Scientist: An isoleucine on a target strand meets this nanobody through both backbone and side-chain contacts. The target comes from bacterial 6-phosphogluconate dehydrogenase, decarboxylating 2.

Target sequence: MSQKGDIGVIGLAVMGQNLILNMNDNGFKVVAYNRTTSKVDEFLEGAAKGTNIIGAYSLEDLAAKLEKTA

Starting nanobody: QVQLVETGGGLVQPGGSLRLSCTASGFTDDDPYDNWVRQAPGKGLEWLSGIIEFLGEIYYADSVKGRFTISRDNAKNTLYLQMNSLQPDDTAVYFCAKSDVIIIPGGRPLPFFHYWGQGTQVTVSS

Predicted structure:
């Protein structure tokens, strides 16, 4: 079970995917979400394969997977 | 090919109003955050307002809250900024921008801008 993420990102068009991958390369734990949720799995099995990027499948799921504020 | 085009800038007197338009083409629902930013002469970029269409959520910077209103016409793929009570320090080039939504716990949704228009000049002077 992966840990909760530091940052959520909504939007998995080409530039959004590149942003998430760059955040991941720089040590951020990212939770990725998209309105069309099938694109989350496409991203995780495609360009994000082998990373620790976390997928979310609803807004409630995204909120639940983020670290709480201090 | 994605494109953003701003229109509606011009010269207006202090206390006046102006409505900016931004027409978008080539975008998908996966670029969810529509924003207005401005750059005053010799200054950095200032985020003003954003709308996250599929959430129905609208945000404003404190500096413009109550004076500016963001809206969108989805049929025309057009973003608007209604600017009222304009003052000389509102003088700037105004850009529309499309972005992801960045969520940091405890804060409002933040943009990370991927695409920009060329800008439209707004000048507030008597």
């Amino acid at each position: 079970m992966s840990q909760k993420g530091d940052i959520g990102v909504i939007g998995l068009a080409v530039m959004g995917q590149n942003l998430i991958l760059n955040m991941n390369d720089n040590g951020f734990k990212v939770v990725a979400y998209n309105r069309t949720t099938s694109k989350v799995d496409e991203f995780l099995e495609g360009a994000a394969k082998g990373t620790n990027i976390i997928g979310a499948y609803s807004l409630e799921d995204l909120a639940a997977k983020l670290e709480k504020t201090a | 090919q994605v494109q953003l085009v701003e229109t509606g800038g011009g010269l207006v007197q202090p206390g006046g109003s102006l409505r900016l338009s931004c027409t978008a083409s080539g975008f998908t629902d996966d670029d969810p955050y529509d924003n207005w930013v401005r750059q005053a002469p010799g200054k950095g970029l200032e985020w003003l307002s954003g709308i996250i269409e599929f959430l129905g959520e609208i945000y404003y910077a404190d500096s413009v809250k109550g004076r500016f209103t963001i809206s969108r016409d989805n049929a025309k793929n057009t973003l608007y900024l209604q600017m009222n009570s304009l003052q000389p320090d509102d003088t700037a080039v105004y850009f529309c921008a499309k972005s992801d939504v960045i969520i940091i716990p405890g804060g409002r949704p933040l943009p990370f801008f991927h695409y920009w228009g060329q800008g439209t000049q707004v000048t507030v002077s008597s």

Colleague: That is target Ile10, touched by all three binding loops, CDR1 to CDR3. Numbering is sequential along each chain. Structures and outcomes alike are predictions, with no experiment behind them.

Scientist: The first binder swap is F54V, in CDR2, where Phe54 rests against target Ile10 and Arg35. What happens?

Colleague: It is predicted to be tolerated, with no real change, so the starting design stays. Val54 keeps only Arg35, but binder Ile103 picks up Ile10, perhaps compensating.

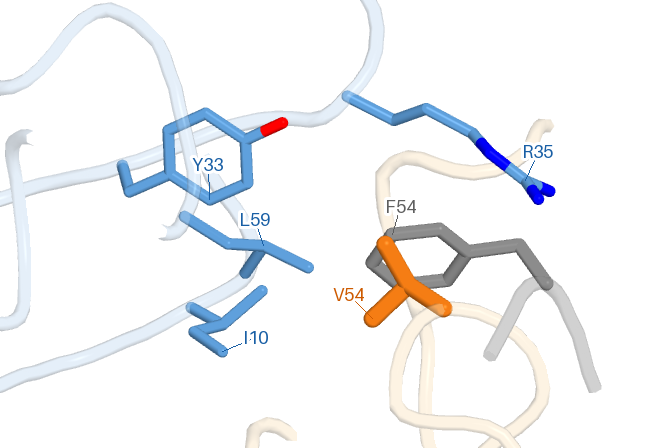
F54V beside target Ile10, Tyr33, Arg35 and Leu59, with the old side chain gray, the new orange and the target blue. Throughout, dashed lines are the polar contacts of just the one model drawn; the discussion ignores those that don't recur across predictions.

Scientist: And D31N/D100I/V101P/I103V? Asp31 in CDR1 grazes target Ala13. In CDR3, Asp100 touches target Val9, Gly11 and Leu19. Val101 and Ile103 form backbone hydrogen bonds with Ile10 and Gly8 respectively, and Ile103 also touches Leu66.

Colleague: The predicted effect is strongly positive, making this the best design so far. Pro101 and Val103 keep those bonds, Val103 adds target Ile10 and Leu62, Ile100 meets Met15, and Asn31 has no stable partner. Binder Asp30 loses target Asn34 and Lys39, while binder Asp29 gains a salt bridge to Arg35 and CDR2 gains contacts. Removing a charge from a greasy patch may help, as may proline's rigidity, but no swap is isolated.

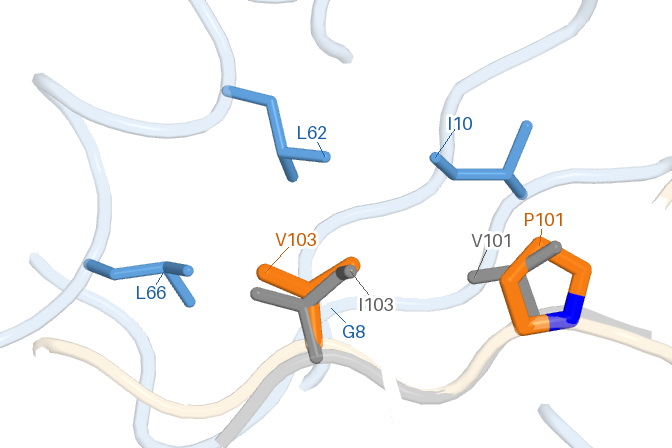
I103V and V101P with target Gly8, Ile10, Leu62 and Leu66.

Scientist: From there, D30G/F54V/L55T/I100V? On the target, Asp30 touches Ala13; Phe54 touches Ile10, Tyr33 and Arg35; Leu55 touches Tyr33 and Leu59; and Ile100 touches Met15.

Colleague: This step is predicted to be very damaging. Gly30 only skims the target, Val54 keeps just Arg35, Thr55 just Leu59, and Val100 moves to Gly16 and Leu19. The smaller side chains probably cover the hydrophobic surface less well.

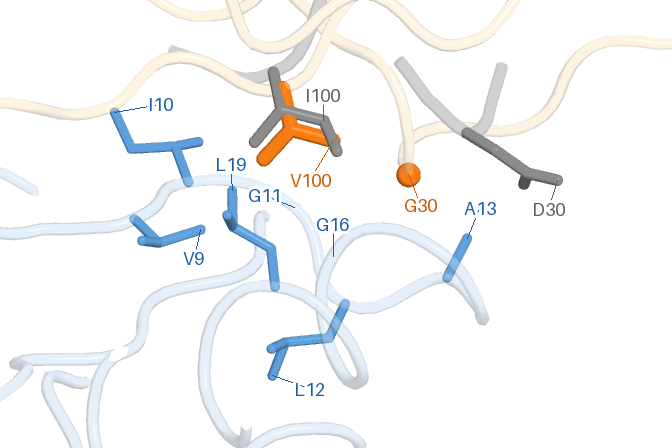
I100V and D30G with target residues including Ala13, Gly16 and Leu19.

Scientist: What about F54V alone, now that Phe54 spans target Ile10, Tyr33 and Arg35?

Colleague: Here the predicted effect is strongly negative. No reliable binding arrangement emerges, so there are no new contacts to read. The ring seems to matter more in this design, where it also reaches Tyr33.

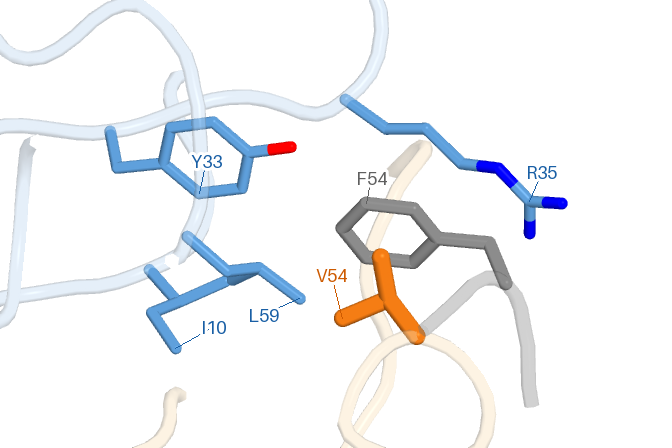
F54V with target Ile10, Tyr33, Arg35 and Leu59.

Scientist: In CDR3, Ile102 lies against target Ile7, Leu19 and Met23. How does I102N fare?

Colleague: It is predicted to be severely damaging, and the binder cannot be placed with confidence. A polar amide probably suits that oily cluster poorly.

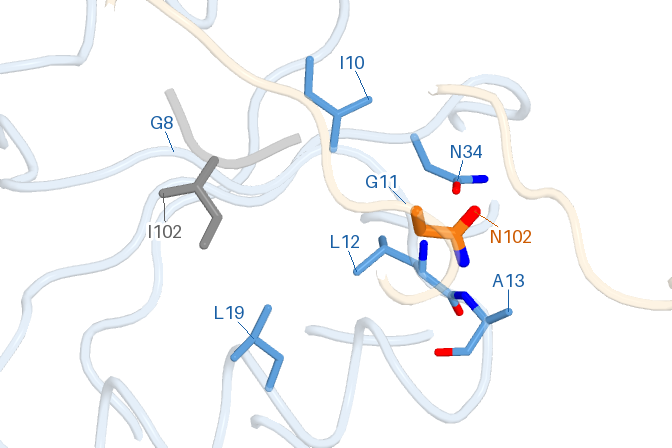
I102N laid onto the earlier pose, with target residues including Gly8, Ile10 and Leu19.

Scientist: Consider L55G/I100P/V103D/I104T. Leu55 meets target Tyr33 and Leu59, Ile100 meets Met15, Val103 meets Gly8, Ile10, Leu62 and Leu66, and Ile104 brushes Ile7.

Colleague: The predicted effect is strongly negative, with no dependable complex. Burying aspartate among nonpolar residues could be costly, though the other swaps may share the blame.

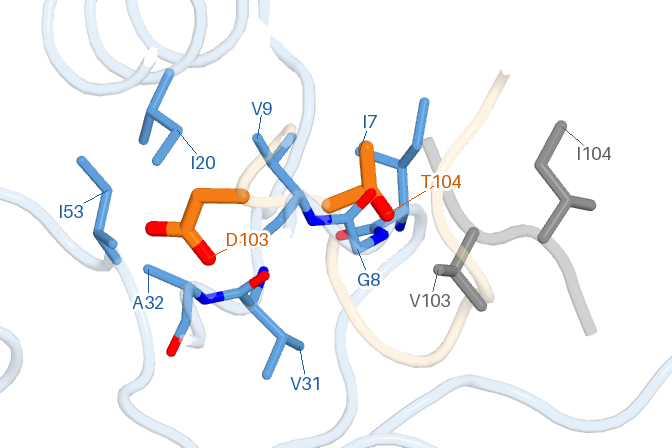
V103D and I104T laid onto the earlier pose, with target residues including Ile7, Gly8 and Val9.

Scientist: What of H114A? His114, late in CDR3, touches target Met15.

Colleague: That is predicted to be advantageous and is carried forward into the best design so far. Ala114 still touches Met15, so the contacts don't explain the gain. A small nonpolar group may simply sit more easily beside methionine.

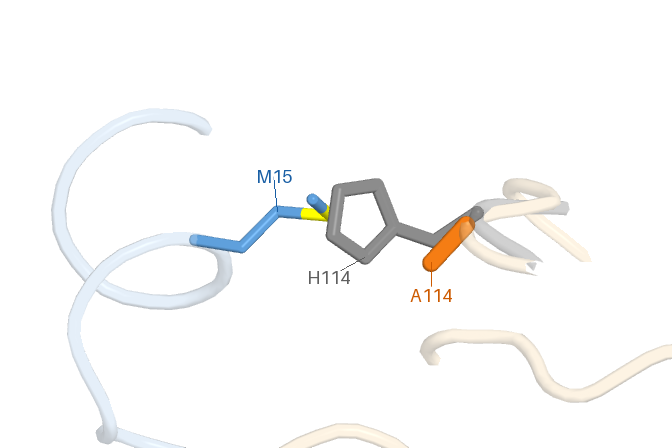
H114A with target Met15.

Scientist: With Ala114 in place, what does F54V do? Phe54 still contacts target Ile10, Tyr33 and Arg35.

Colleague: Its predicted effect is negative. Val54 retains only Arg35. Binder Leu55, Glu57 and Val103 lose target Tyr33, Leu59 and Leu62 respectively, and gains such as a salt bridge from binder Asp30 to Lys39 apparently fall short. The ring may support its neighbours' packing.

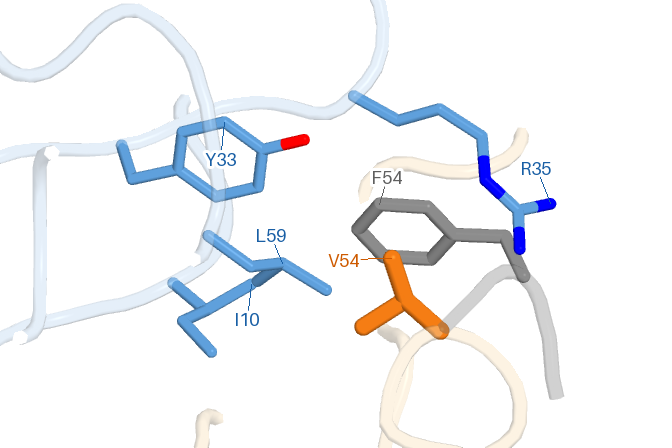
F54V near target Ile10, Tyr33, Arg35 and Leu59.

Scientist: And P105R, in CDR3? Pro105 leans on Glu67 and Lys68 in a target loop.

Colleague: It is predicted to be highly damaging. Arg105 meets target Ile7 instead of pairing with Glu67, and the binder shifts, with Phe54 and Leu55 losing target Tyr33. Proline may be holding CDR3 in shape.

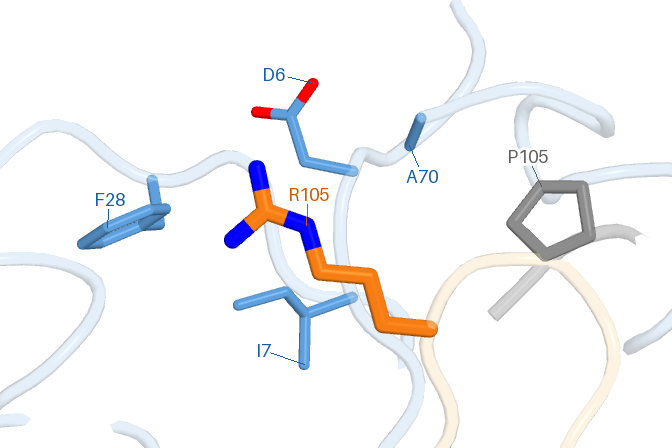
P105R with target Asp6, Ile7, Phe28 and Ala70, the old binder laid onto the new pose.

Scientist: How about D30M/P32R/E57W/A114R? The old residues touch target Ala13, Ile10, Leu59 and Met15, in that order.

Colleague: A large negative effect is predicted. The binder sits differently, with Met30 on target Lys68, Arg32 grazing Asp6, Trp57 on Leu19 and Arg114 in a salt bridge with Glu67. The bulkier set probably cannot fit the earlier arrangement.

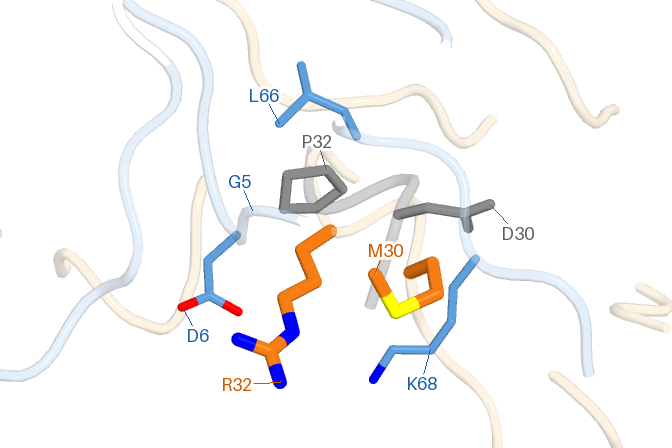
D30M and P32R with target Gly5, Asp6, Leu66 and Lys68, the old binder laid onto the new pose.

Scientist: Take F54I/E57K/G106N/F113I. Phe54 covers target Ile10, Tyr33 and Arg35, and Glu57 touches Leu59. Gly106 and Phe113 in CDR3 have no lasting contacts.

Colleague: This step is predicted to be damaging. Ile54 holds only Arg35, Lys57 lets go of Leu59, Asn106 brushes target Thr69, and Ile113 stays unengaged. Thinner CDR2 packing is a plausible cause.

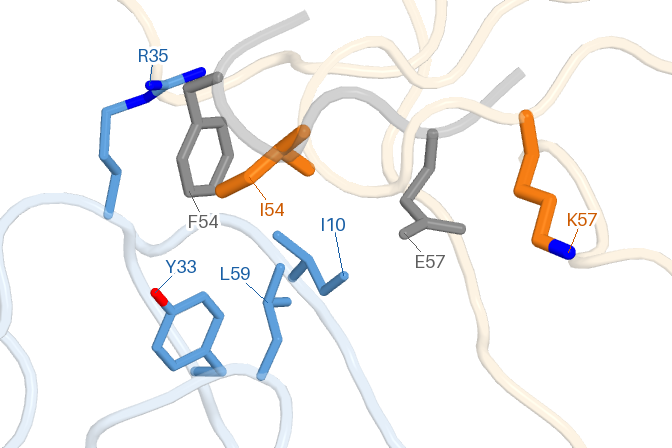
F54I and E57K with target Ile10, Tyr33, Arg35 and Leu59.

Scientist: And Y33M/F54V/P105R/F112A? The binder's own Tyr33, in CDR1, has no regular partner. Phe54 has those same contacts, Pro105 meets target Glu67 and Lys68, and Phe112 in CDR3 meets Leu19.

Colleague: Together their predicted effect is strongly negative. The binder shifts, putting Val54 on target Leu59 and Arg105 on Ile7, with Met33 and Ala112 unengaged. F54V and P105R are each unfavorable alone in this design, so both probably contribute.

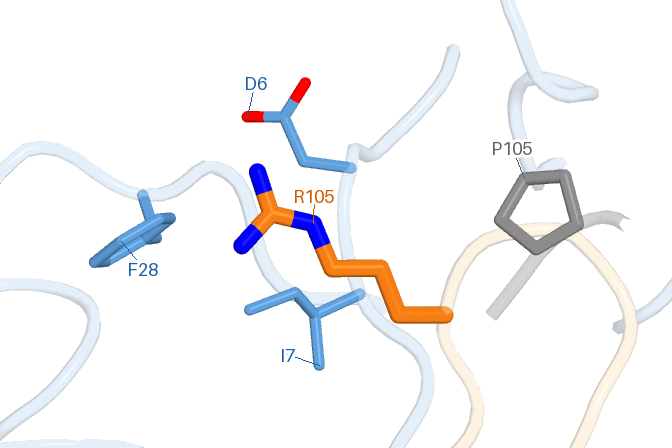
P105R with target Asp6, Ile7 and Phe28, the old binder laid onto the new pose.

Scientist: Ile52 in CDR2 makes no consistent contact with the target. What does I52S do?

Colleague: It is predicted to be very damaging. Ser52 makes none either, yet binder Pro32, Leu55 and Glu57 lose target Ile10, Tyr33 and Leu59 respectively. Ile52 may brace the loops from behind.

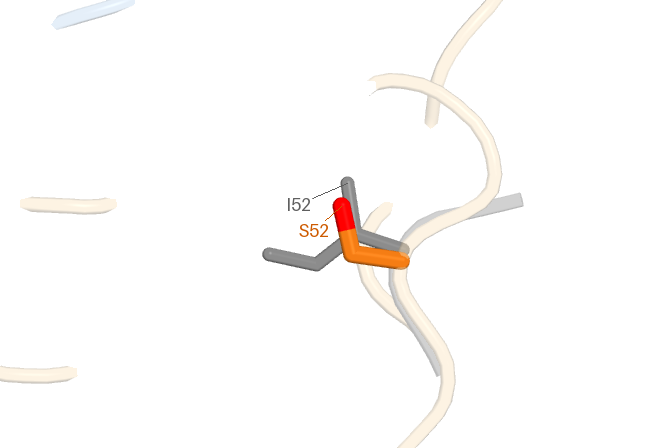
I52S, the old binder laid onto the new pose, with no target residue close enough to draw.

Scientist: What about F112S, where Phe112 rests on target Leu19?

Colleague: The predicted effect is negative. Ser112 hardly reaches Leu19, probably leaving that hydrophobic helix surface less covered.

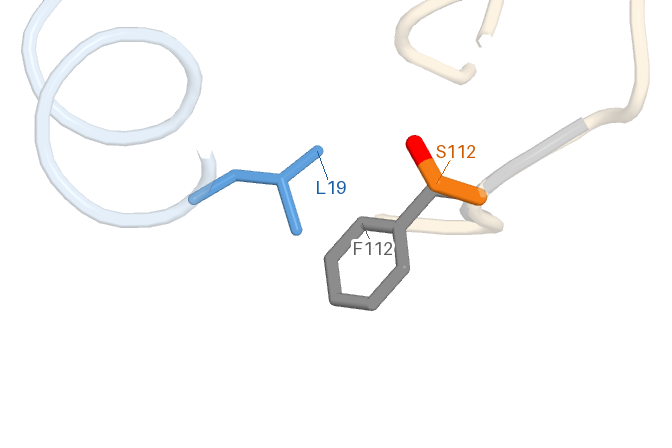
F112S with target Leu19.

Scientist: And D30G/F54M/P101L/F112W? Asp30 touches target Ala13, Phe54 spans Ile10, Tyr33 and Arg35, Pro101 hydrogen-bonds to Ile10, and Phe112 touches Leu19.

Colleague: That combination is predicted to be highly damaging. Leu101 keeps the backbone bond and Trp112 adds target Met15, but Gly30 makes only glancing contacts and Met54 trades Tyr33 for Leu59. Binder Leu55, Glu57 and Val103 lose the same partners as with F54V, hinting at the missing ring without isolating it.

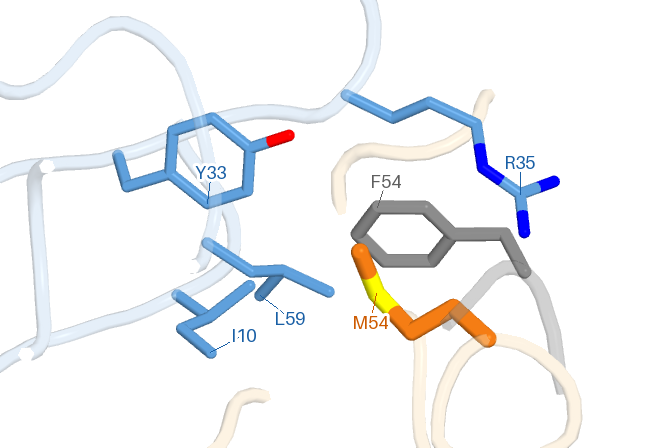
F54M with target Ile10, Tyr33, Arg35 and Leu59.

Scientist: How does L55F/I100L/I104W/F112T fare? Leu55 touches target Tyr33 and Leu59, Ile100 touches Met15 and Leu19, Ile104 touches Ile7, and Phe112 touches Leu19.

Colleague: Its predicted effect is strongly negative. Trp104 bonds to the backbone of target Gly8 and meets Leu66 as the binder shifts. Phe55 keeps only Leu59, Leu100 grazes Met15, and Thr112 disengages. Tryptophan's bulk may push CDR3 out of register, though it doesn't act alone.

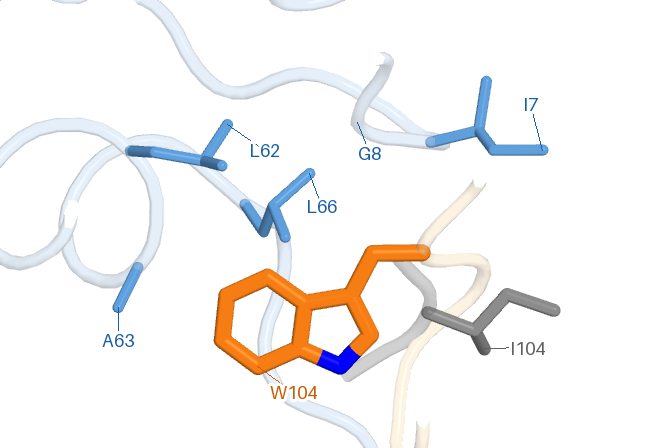
I104W with target Ile7, Gly8, Leu62, Ala63 and Leu66.

Scientist: Which design is best overall?

Colleague: The one carrying D31N/D100I/V101P/I103V/H114A. Its interface is confidently modelled and predicted to be far better than the starting one.

Its sequence is: QVQLVETGGGLVQPGGSLRLSCTASGFTDDNPYDNWVRQAPGKGLEWLSGIIEFLGEIYYADSVKGRFTISRDNAKNTLYLQMNSLQPDDTAVYFCAKSIPIVIPGGRPLPFFAYWGQGTQVTVSS

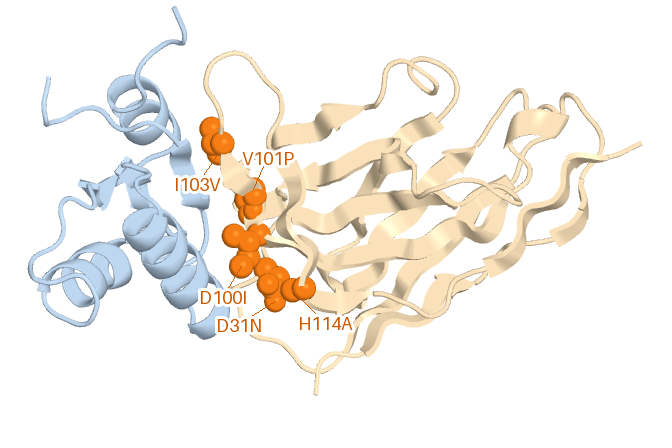
The final complex, target pale blue and binder pale orange, with side chains that differ from the start as orange spheres.

Scientist: So what does this target want from a binder?

Colleague: The predictions favor a CDR3 whose backbone pairs with target Ile10 and Gly8, here through Pro101 and Val103. Around that pairing they favor hydrophobic side chains: binder Ile100, Ile102, Ile104 and Phe112 over target Ile7, Met15, Leu19 and Met23, with a small Ala114 alongside. In CDR2 they favor aromatic Phe54 across target Ile10, Tyr33 and Arg35, and Leu55 against Tyr33 and Leu59. Binder Ile52 and Pro105 appear worth keeping for loop shape. They argue against polar swaps at binder positions 52, 102 and 112, arginine at 105, and removing the ring at 54 once it reaches target Tyr33.